The target is translation initiation factor IF-3 from Enterobacteriaceae.

Target sequence: MKATIQVKLRSLIRFLEEGDKAKITLRFRGREMAHQQIGMEVLNRVKDDLQELAVVESFPTKIEGRQMIMVLAPKKKQ

Starting nanobody, numbered sequentially along the chain: QVQLVESGGGSAQPGGSLRLSCAVSGSTSDILYAGWFRQAPGKQRELVARIFAESGRTNYADSVKGRFTISRDNGWNTVYLQSNSLKPEDSAVYYCNVRRINDSGTRLENYWGQGTQVTVSS

Backbone model:
């Protein structure tokens, strides 16, 4: 759990620092489809954590096709 | 837990230089990036410089490009800001900032130092 989550955050930051957009996809199966609120909380947490590096280009309003997708764009290129 | 202590501030003449240091203690292995911010009286705190741990890439505010250099030692025990060609407009409290991933890997932690005053006389 801990190491897997650390790798995800490190990868998102790497994309953003390189000037690339970061696409965060949450996938839901079976019982997890009922957890739209949990998915929104996870995406909001990532958005808030990365607000110094990124702006939200696309934020989902609901689960579509068993997934929720958020797209972050880097604030500036250096 | 991470603790940050800035040093190296003080008074300078226009055109002078100061080297700011940020001593980083605690868990340095999970640092993702560090930076320097500054805040002058009546103004919002602004990013001055940032350095990413893994790539070593840097970002600078336009107002300091070519004059300031952020760096760090290999162990991330100290983060530096070499501030050259100082101007009265650079006068502010300078804060060290470190962002690291928390122990569970679920959040990005945000640490600040106490600040060090830089005053450039007119």
């Amino acid at each position: 759990m801990k190491a897997t989550i650390q790798v995800k955050l490190r990868s998102l930051i790497r994309f953003l620092e390189e000037g690339d957009k970061a696409k965060i996809t949450l996938r839901f199966r079976g019982r997890e489809m009922a957890h739209q609120q949990i998915g929104m909380e996870v995406l909001n947490r990532v958005k808030d954590d990365l607000q110094e590096l990124a702006v939200v280009e696309s934020f989902p309003t609901k689960i579509e096709g068993r997934q929720m997708i958020m797209v972050l764009a880097p604030k500036k290129k250096q | 837990q991470v603790q940050l202590v800035e040093s190296g501030g003080g008074s300078a003449q226009p055109g002078g230089s100061l080297r700011l240091s940020c001593a980083v203690s605690g868990s340095t292995s999970d640092i993702l990036y560090a930076g320097w911010f500054r805040q002058a009286p009546g103004k919002q705190r602004e990013l001055v410089a940032r350095i990413f741990a893994e790539s070593g890439r840097t970002n600078y505010a336009d107002s300091v490009k070519g004059r300031f250099t952020i760096s760090r030692d290999n162990g991330w025990n100290t983060v530096y800001l070499q501030s050259n060609s100082l101007k009265p407009e650079d006068s502010a409290v300078y804060y060290c900032n470190v962002r690291r991933i928390n122990d569970s890997g679920t959040r990005l932690e945000n640490y600040w130092g106490q600040g060090t005053q830089v005053t450039v006389s007119s």

Every structure and every change in binding described here is a computed prediction, not a laboratory measurement.

## Leu32Phe + Glu54Arg

True or false: the nanobody mutant Leu32Phe + Glu54Arg would bind better than the starting design. True, by prediction, and it becomes the baseline on which we build.

In CDR1, Leu32 rests against the target's Arg10 and Ile13, whereas phenylalanine spans Ile13 and Leu53. In CDR2, Glu54 forms a salt bridge with target Arg14. Arginine instead lies along the target's Arg14 and Glu17 and pairs with Glu18, which may offset having two positive charges so close. The pose also shifts, bringing the CDR3 backbone into hydrogen bonds with target Lys8 and Leu9. We cannot credit either mutation alone.

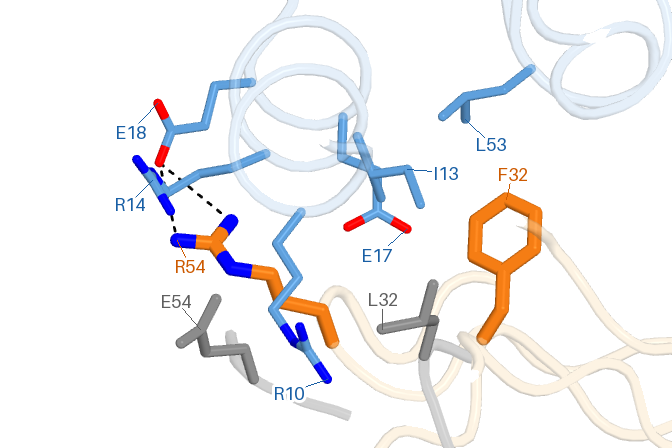
Leu32Phe + Glu54Arg, with old side chains gray, new ones orange, and target Arg10, Ile13, Arg14, Glu17, Glu18 and Leu53 blue. Only one of the repeated predictions is pictured each time, with dashes for its possible hydrogen bonds; the discussion ignores those that don't recur across predictions.

## Thr106Val

Does the Thr106Val mutant hold the target more tightly? Seemingly not; its predicted grip stays similar, and we keep threonine.

This CDR3 residue touches target Gln6 and Lys8. Valine, with a methyl in place of the hydroxyl, keeps only Gln6, suggesting that neither the hydroxyl nor the Lys8 contact matters much.

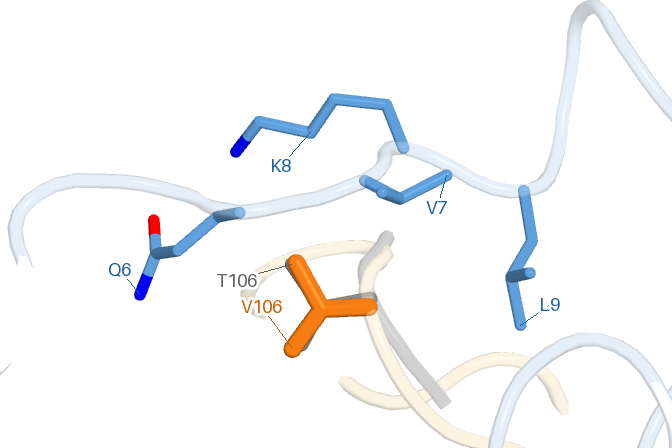
Thr106Val beside target Gln6, Val7, Lys8 and Leu9.

## Arg99Tyr + Gly105Tyr

For binding, is Arg99Tyr + Gly105Tyr an upgrade or a downgrade? A large predicted downgrade.

In the baseline's CDR3, Arg99 pairs with target Glu52, and Gly105 makes a backbone-to-backbone hydrogen bond with target Leu9. The mutant cannot be placed reliably on the target, so lost charge and added bulk are only suspects.

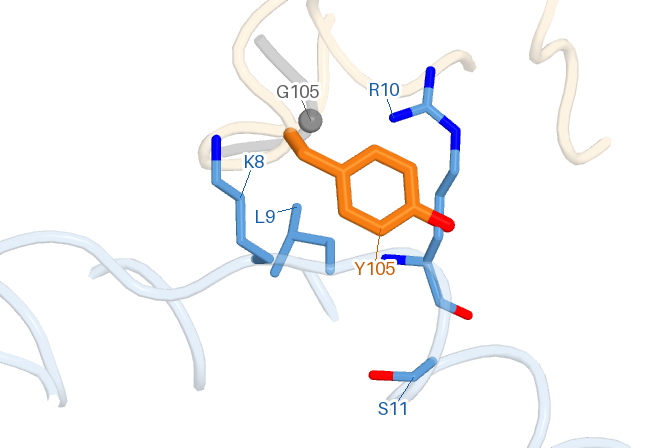
Gly105Tyr, laid onto the baseline's pose, near target Lys8, Leu9 and Arg10.

## Leu108Trp

True or false: Leu108Trp would outperform the baseline. False; it is predicted to bind less well.

Leu108 in CDR3 nestles against target Leu9 and Asp49, and its backbone hydrogen-bonds to that aspartate. Tryptophan adds contact with target Ile13 but loses the hydrogen bond, while target Glu52 switches partners from the nanobody's Arg99 to Arg50. The large ring may be unseating the loop.

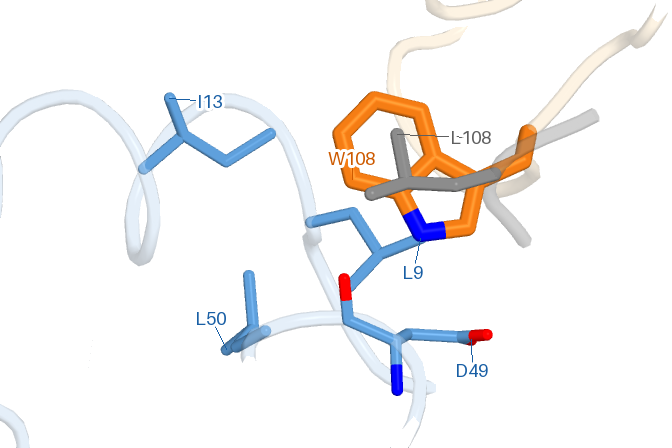
Leu108Trp among target Leu9, Ile13, Asp49 and Leu50.

## Asn102Asp + Thr106Pro

Does Asn102Asp + Thr106Pro, both in CDR3, tighten the hold? Seemingly not; the modelled grip loosens sharply.

Asn102 only grazes target Arg10, and aspartate finds no lasting partner. Proline gives up threonine's contacts with target Gln6 and Lys8, merely brushing Leu9 and Asp49. The nanobody also loses Ser104's hydrogen bond to target Lys8 and the contacts of Tyr33 and Arg99 with target Glu52. Proline's rigidity may distort the loop, though the new charge could contribute.

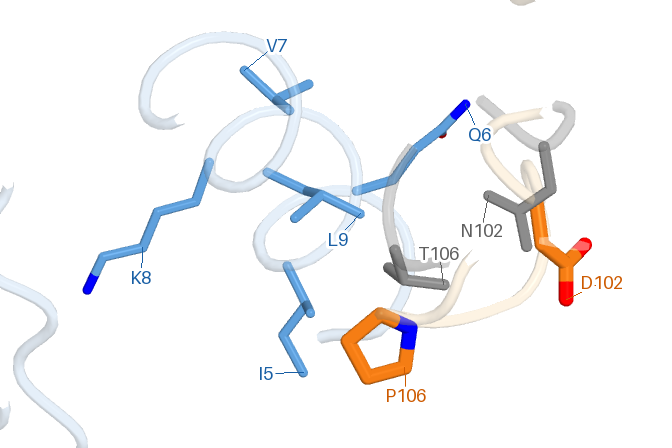
Asn102Asp + Thr106Pro beside the target stretch from Ile5 to Leu9.

## Arg99Trp

Is Arg99Trp an upgrade or a downgrade for binding? A steep downgrade, as computed.

Tryptophan cannot reproduce the salt bridge to target Glu52, and no trustworthy pose emerges. Because this mutation stands alone, we can infer that a flexible, positive side chain suits this site better than a bulky ring.

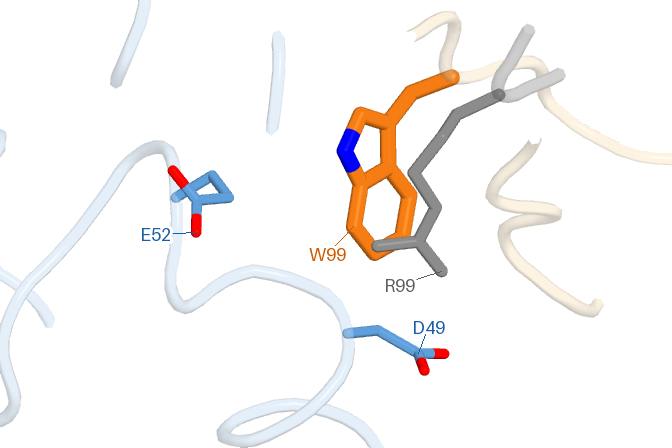
Arg99Trp near target Asp49 and Glu52.

## Tyr33Phe + Ile101Leu

True or false: Tyr33Phe + Ile101Leu would bind better than the baseline. False; the two are predicted to tie, so the baseline stays.

Residue 33 in CDR1 leans on target Glu52 with or without its hydroxyl. In CDR3, Ile101 touches target Arg10 and Ile13, whereas leucine touches Leu9 and Arg10. The nanobody's Leu108 meanwhile leaves target Leu9, so hydrophobic contact seems simply to be redistributed.

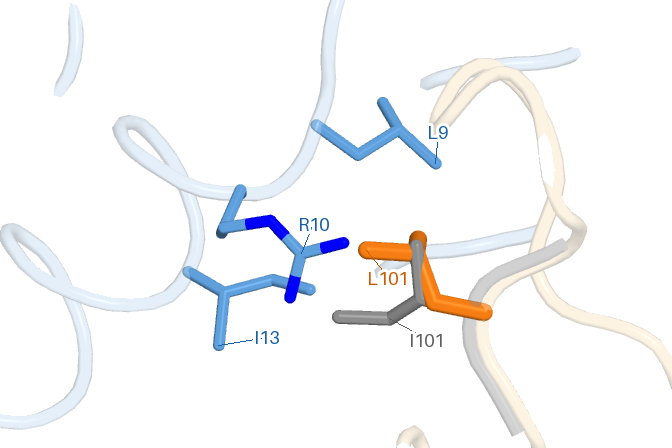
Ile101Leu against target Leu9, Arg10 and Ile13.

## Phe52Gly + Leu108Tyr

Does Phe52Gly + Leu108Tyr cling more tightly? Seemingly not; its predicted grip is far looser.

Phe52 in CDR2 normally covers target Leu53, and Leu108 sits against target Leu9 and Asp49. Glycine removes a hydrophobic ring, while tyrosine adds one where tryptophan fares poorly. Either could hurt, but we have no dependable pose to inspect.

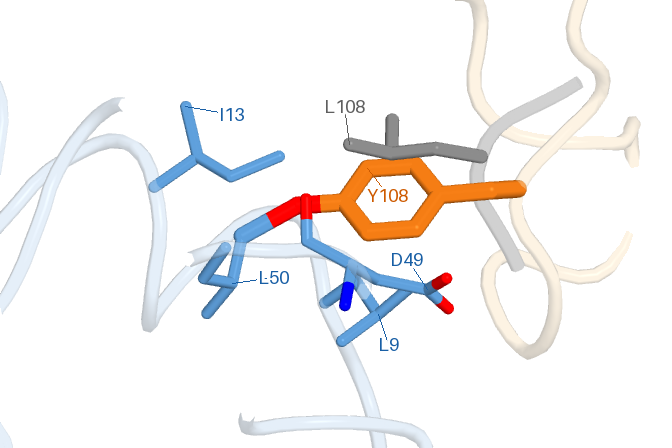
Leu108Tyr near target Leu9, Ile13, Asp49 and Leu50.

## Tyr33Phe + Arg57Lys + Ile101Leu

Is Tyr33Phe + Arg57Lys + Ile101Leu an upgrade or a downgrade? Neither; predicted binding moves sideways, and nothing is kept.

Phe33 still meets target Glu52, and Leu101 again trades target Ile13 for Leu9. In CDR2, Arg57 hydrogen-bonds to the backbone of target Gln78, but lysine has no stable contact. Elsewhere, Arg99 gains a salt bridge to target Asp49 as Arg54 loses one to target Glu18, so gains and losses may cancel.

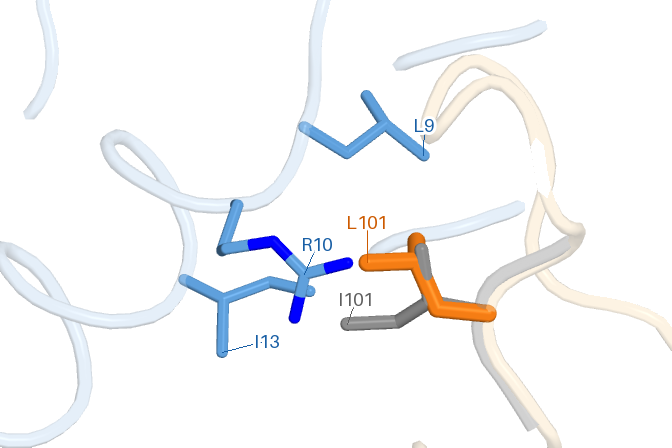
Ile101Leu beside target Leu9, Arg10 and Ile13.

## Asp30Arg + Arg54Glu + Gly105Met

True or false: Asp30Arg + Arg54Glu + Gly105Met would beat the baseline. False; it is expected to bind far worse.

No reliable pose is found. Asp30 in CDR1 ordinarily pairs with target Arg10, so arginine there could be repelled, and methionine could crowd the backbone contact with target Leu9. Glutamate at 54 restores the starting residue but cannot pair with target Glu18. These effects cannot be separated here.

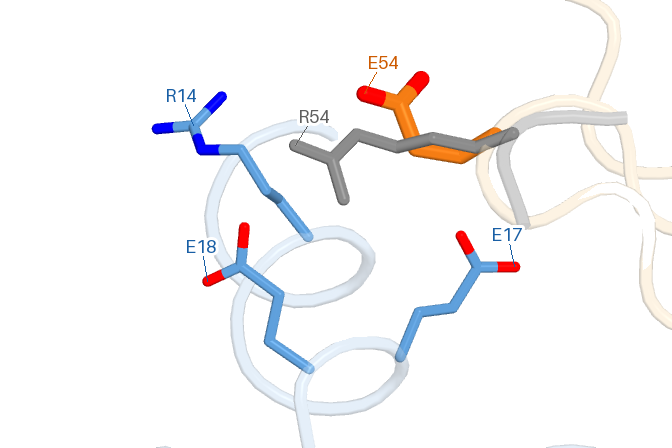
Arg54Glu near target Arg14, Glu17 and Glu18.

## Arg57Lys + Ile101Leu

Does Arg57Lys + Ile101Leu hold on more firmly? Seemingly not; the computed grip is similar, and the baseline stands.

Lysine gives up the bond to target Gln78 and just skims Lys76. Leucine once more shifts from target Ile13 to Leu9 as the nanobody's Leu108 loses that contact, apparently an even exchange.

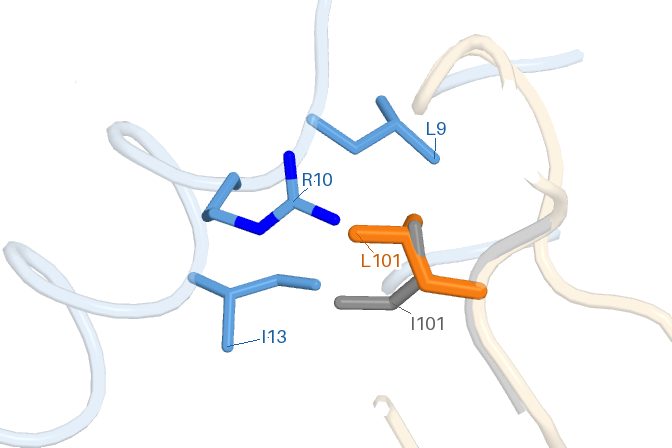
Ile101Leu with target Leu9, Arg10 and Ile13.

## Arg54Lys + Gly105Leu

For binding, is Arg54Lys + Gly105Leu a step up or down? A long step down, the prediction says.

Lysine retains the positive charge facing target Glu17 and Glu18, but lacks arginine's broad hydrogen-bonding tip. Leucine adds bulk where glycine meets the backbone of target Leu9. With the pose uncertain, contacts cannot tell us which matters more.

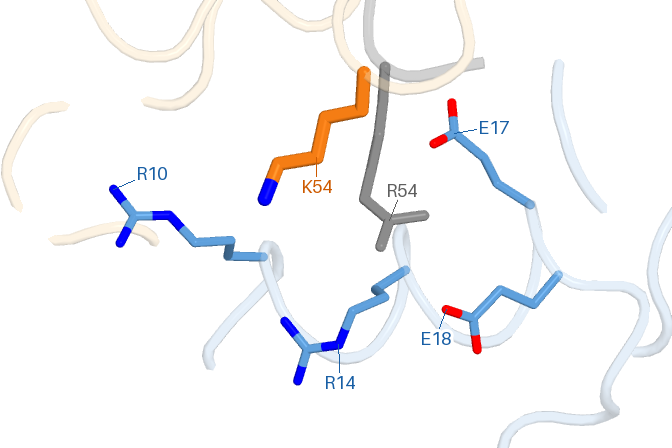
Arg54Lys near target Arg10, Arg14, Glu17 and Glu18.

## Asp30Asn + Tyr33Ser + Arg99Leu

True or false: Asp30Asn + Tyr33Ser + Arg99Leu would improve on the baseline. False; predicted binding falls far short.

This mutant removes the charges that pair with target Arg10 and Glu52, along with the ring resting on that glutamate. It yields no credible pose, plausibly because several anchors disappear together.

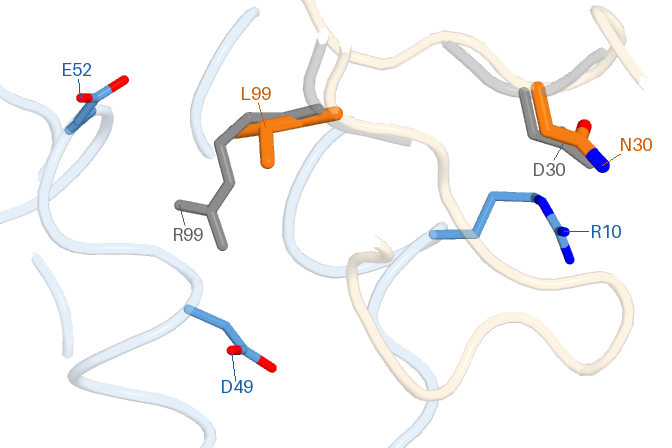
Asp30Asn + Arg99Leu with target Arg10, Asp49 and Glu52.

## Phe32Val

Does Phe32Val hold the target more tightly? Seemingly yes, as modelled, and it becomes the baseline.

Phenylalanine touches target Ile13 and Leu53, while valine reaches only Ile13. The nanobody's Arg50 now settles against target Glu52 and takes over the salt bridge from Arg99. A smaller side chain may let its neighbours fit better, even while touching less itself.

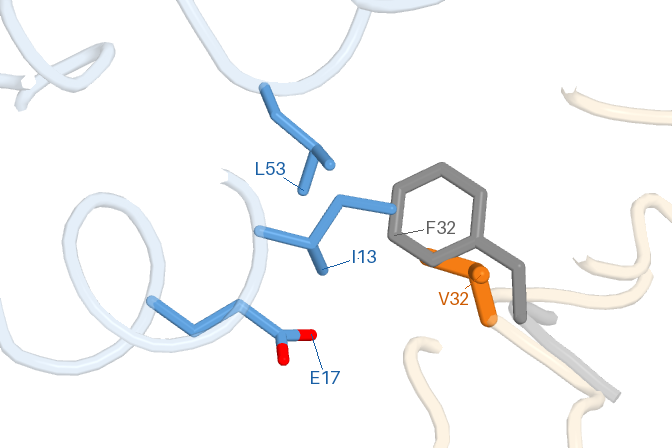
Phe32Val beside target Ile13, Glu17 and Leu53.

## Ile101Leu

On this baseline, is Ile101Leu alone an upgrade or a downgrade? Neither; predicted binding is about level, so isoleucine stays.

Leucine keeps target Arg10 and exchanges Ile13 for Leu9. The nanobody's Ser55 and Arg57 gain hydrogen bonds to target Glu17, but its Tyr33 and Arg50 let go of target Glu52, perhaps balancing the account.

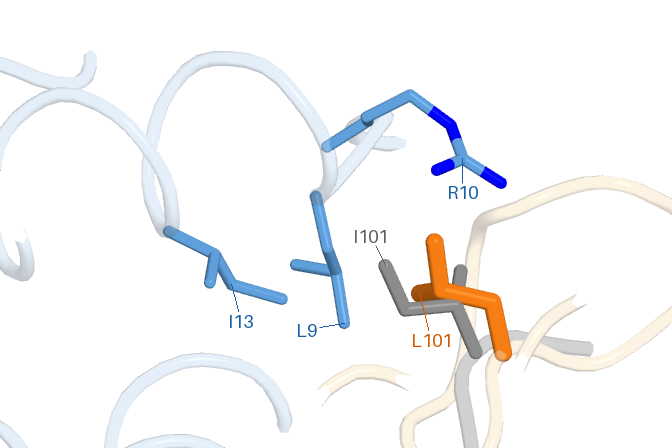
Ile101Leu facing target Leu9, Arg10 and Ile13.

## Thr58His + Gly105Leu

True or false: Thr58His + Gly105Leu would outperform the baseline. False; it is predicted to bind more weakly.

Neither residue at 58, in CDR2, keeps contact with the target. Leu105 reaches target Arg10 but forfeits glycine's backbone bond to target Leu9, and its neighbours Ser104 and Thr106 release target Lys8 and Gln6. That points toward position 105 without proving it responsible.

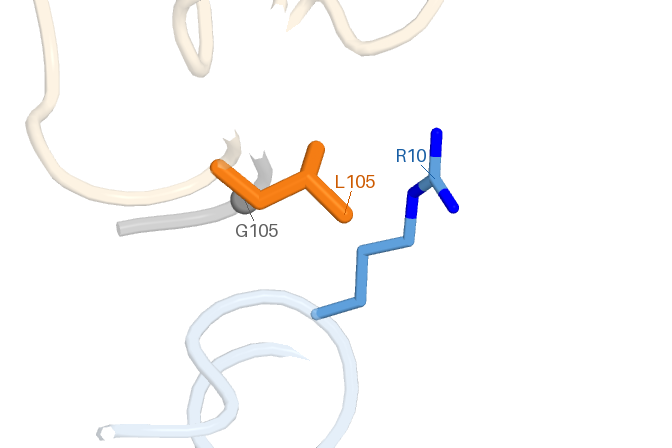
Gly105Leu beside target Arg10.

## Phe52Trp + Arg54Ser + Arg107Glu

Does Phe52Trp + Arg54Ser + Arg107Glu strengthen the hold? Seemingly not; the predicted grip slackens greatly.

Tryptophan keeps target Leu53 and adds Glu52. Serine hydrogen-bonds to target Glu17 but loses arginine's bridge to Glu18. In CDR3, Arg107 pairs with target Asp49 despite lying against Arg45, whereas glutamate scarcely reaches target Leu9 and Asp49. Losing two salt bridges to acidic residues is a likely cost.

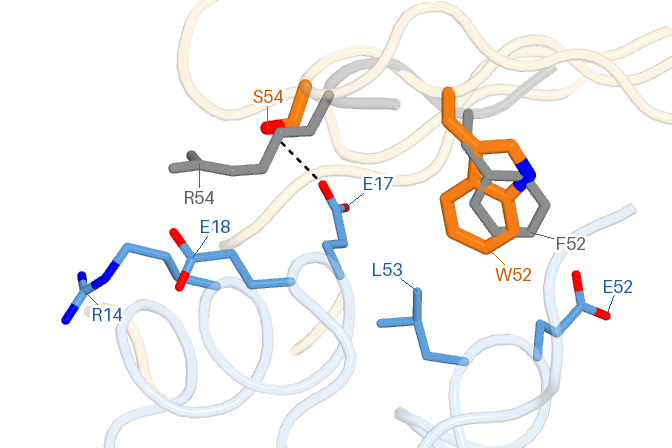
Phe52Trp + Arg54Ser among target Arg14, Glu17, Glu18, Glu52 and Leu53.

## Val32Ala + Arg57Lys + Ile101Leu

Is Val32Ala + Arg57Lys + Ile101Leu an upgrade or a downgrade? An upgrade in predicted binding, and all three mutations are kept.

Alanine retains only a trace of valine's contact with target Ile13. Residue 57 moves from target Lys77 to hydrogen-bond with the backbone of Glu17, and Leu101 makes its familiar shift toward target Leu9. The nanobody's Tyr33 and Arg50 close onto target Leu53, with the tyrosine also hydrogen-bonding to target Glu52. Since Arg57Lys + Ile101Leu is neutral on an earlier baseline, alanine is a tempting explanation, but it is never tested alone.

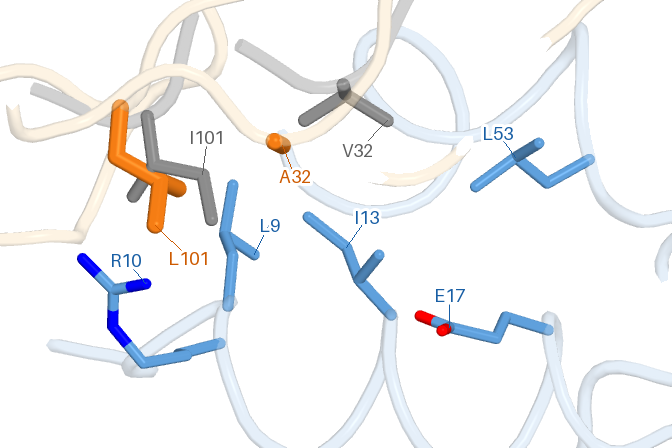
Val32Ala + Ile101Leu with target Leu9, Arg10, Ile13, Glu17 and Leu53.

## What does this target want?

That mutant is the best overall. It differs from the start by Leu32Ala + Glu54Arg + Arg57Lys + Ile101Leu and is predicted to bind far better, with a confidently modelled interface.

Final sequence: QVQLVESGGGSAQPGGSLRLSCAVSGSTSDIAYAGWFRQAPGKQRELVARIFARSGKTNYADSVKGRFTISRDNGWNTVYLQSNSLKPEDSAVYYCNVRRLNDSGTRLENYWGQGTQVTVSS

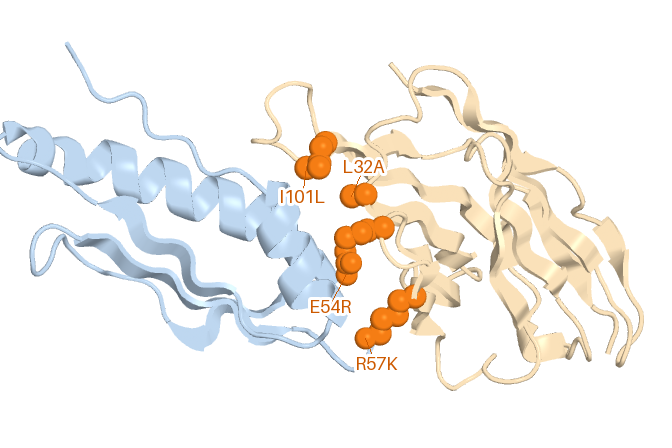
The whole final complex, with the target pale blue, the nanobody pale orange and the side chains that differ from the start as orange spheres.

The predictions favor complementary charges along the target's helices: Asp30 for target Arg10, Arg54 for target Glu17 and Glu18, Arg99 for target Glu52, and Arg107 for target Asp49. Of these, only Arg99 is tested in isolation. The nanobody's Ser55 and Lys57 add hydrogen bonds to target Glu17.

For the target's hydrophobic Leu9, Ile13 and Leu53, they favor nanobody rings at 33 and 52, leucine or isoleucine at 101, leucine at 108, and a small side chain at 32. They also favor glycine at 105, where the CDR3 backbone meets the target's Lys8 and Leu9.

The changes to avoid, by these predictions, are large rings at 99 or 108 and, judging from combined mutations, bulk at 105, proline at 106, glycine at 52, and removal or reversal of the paired charges.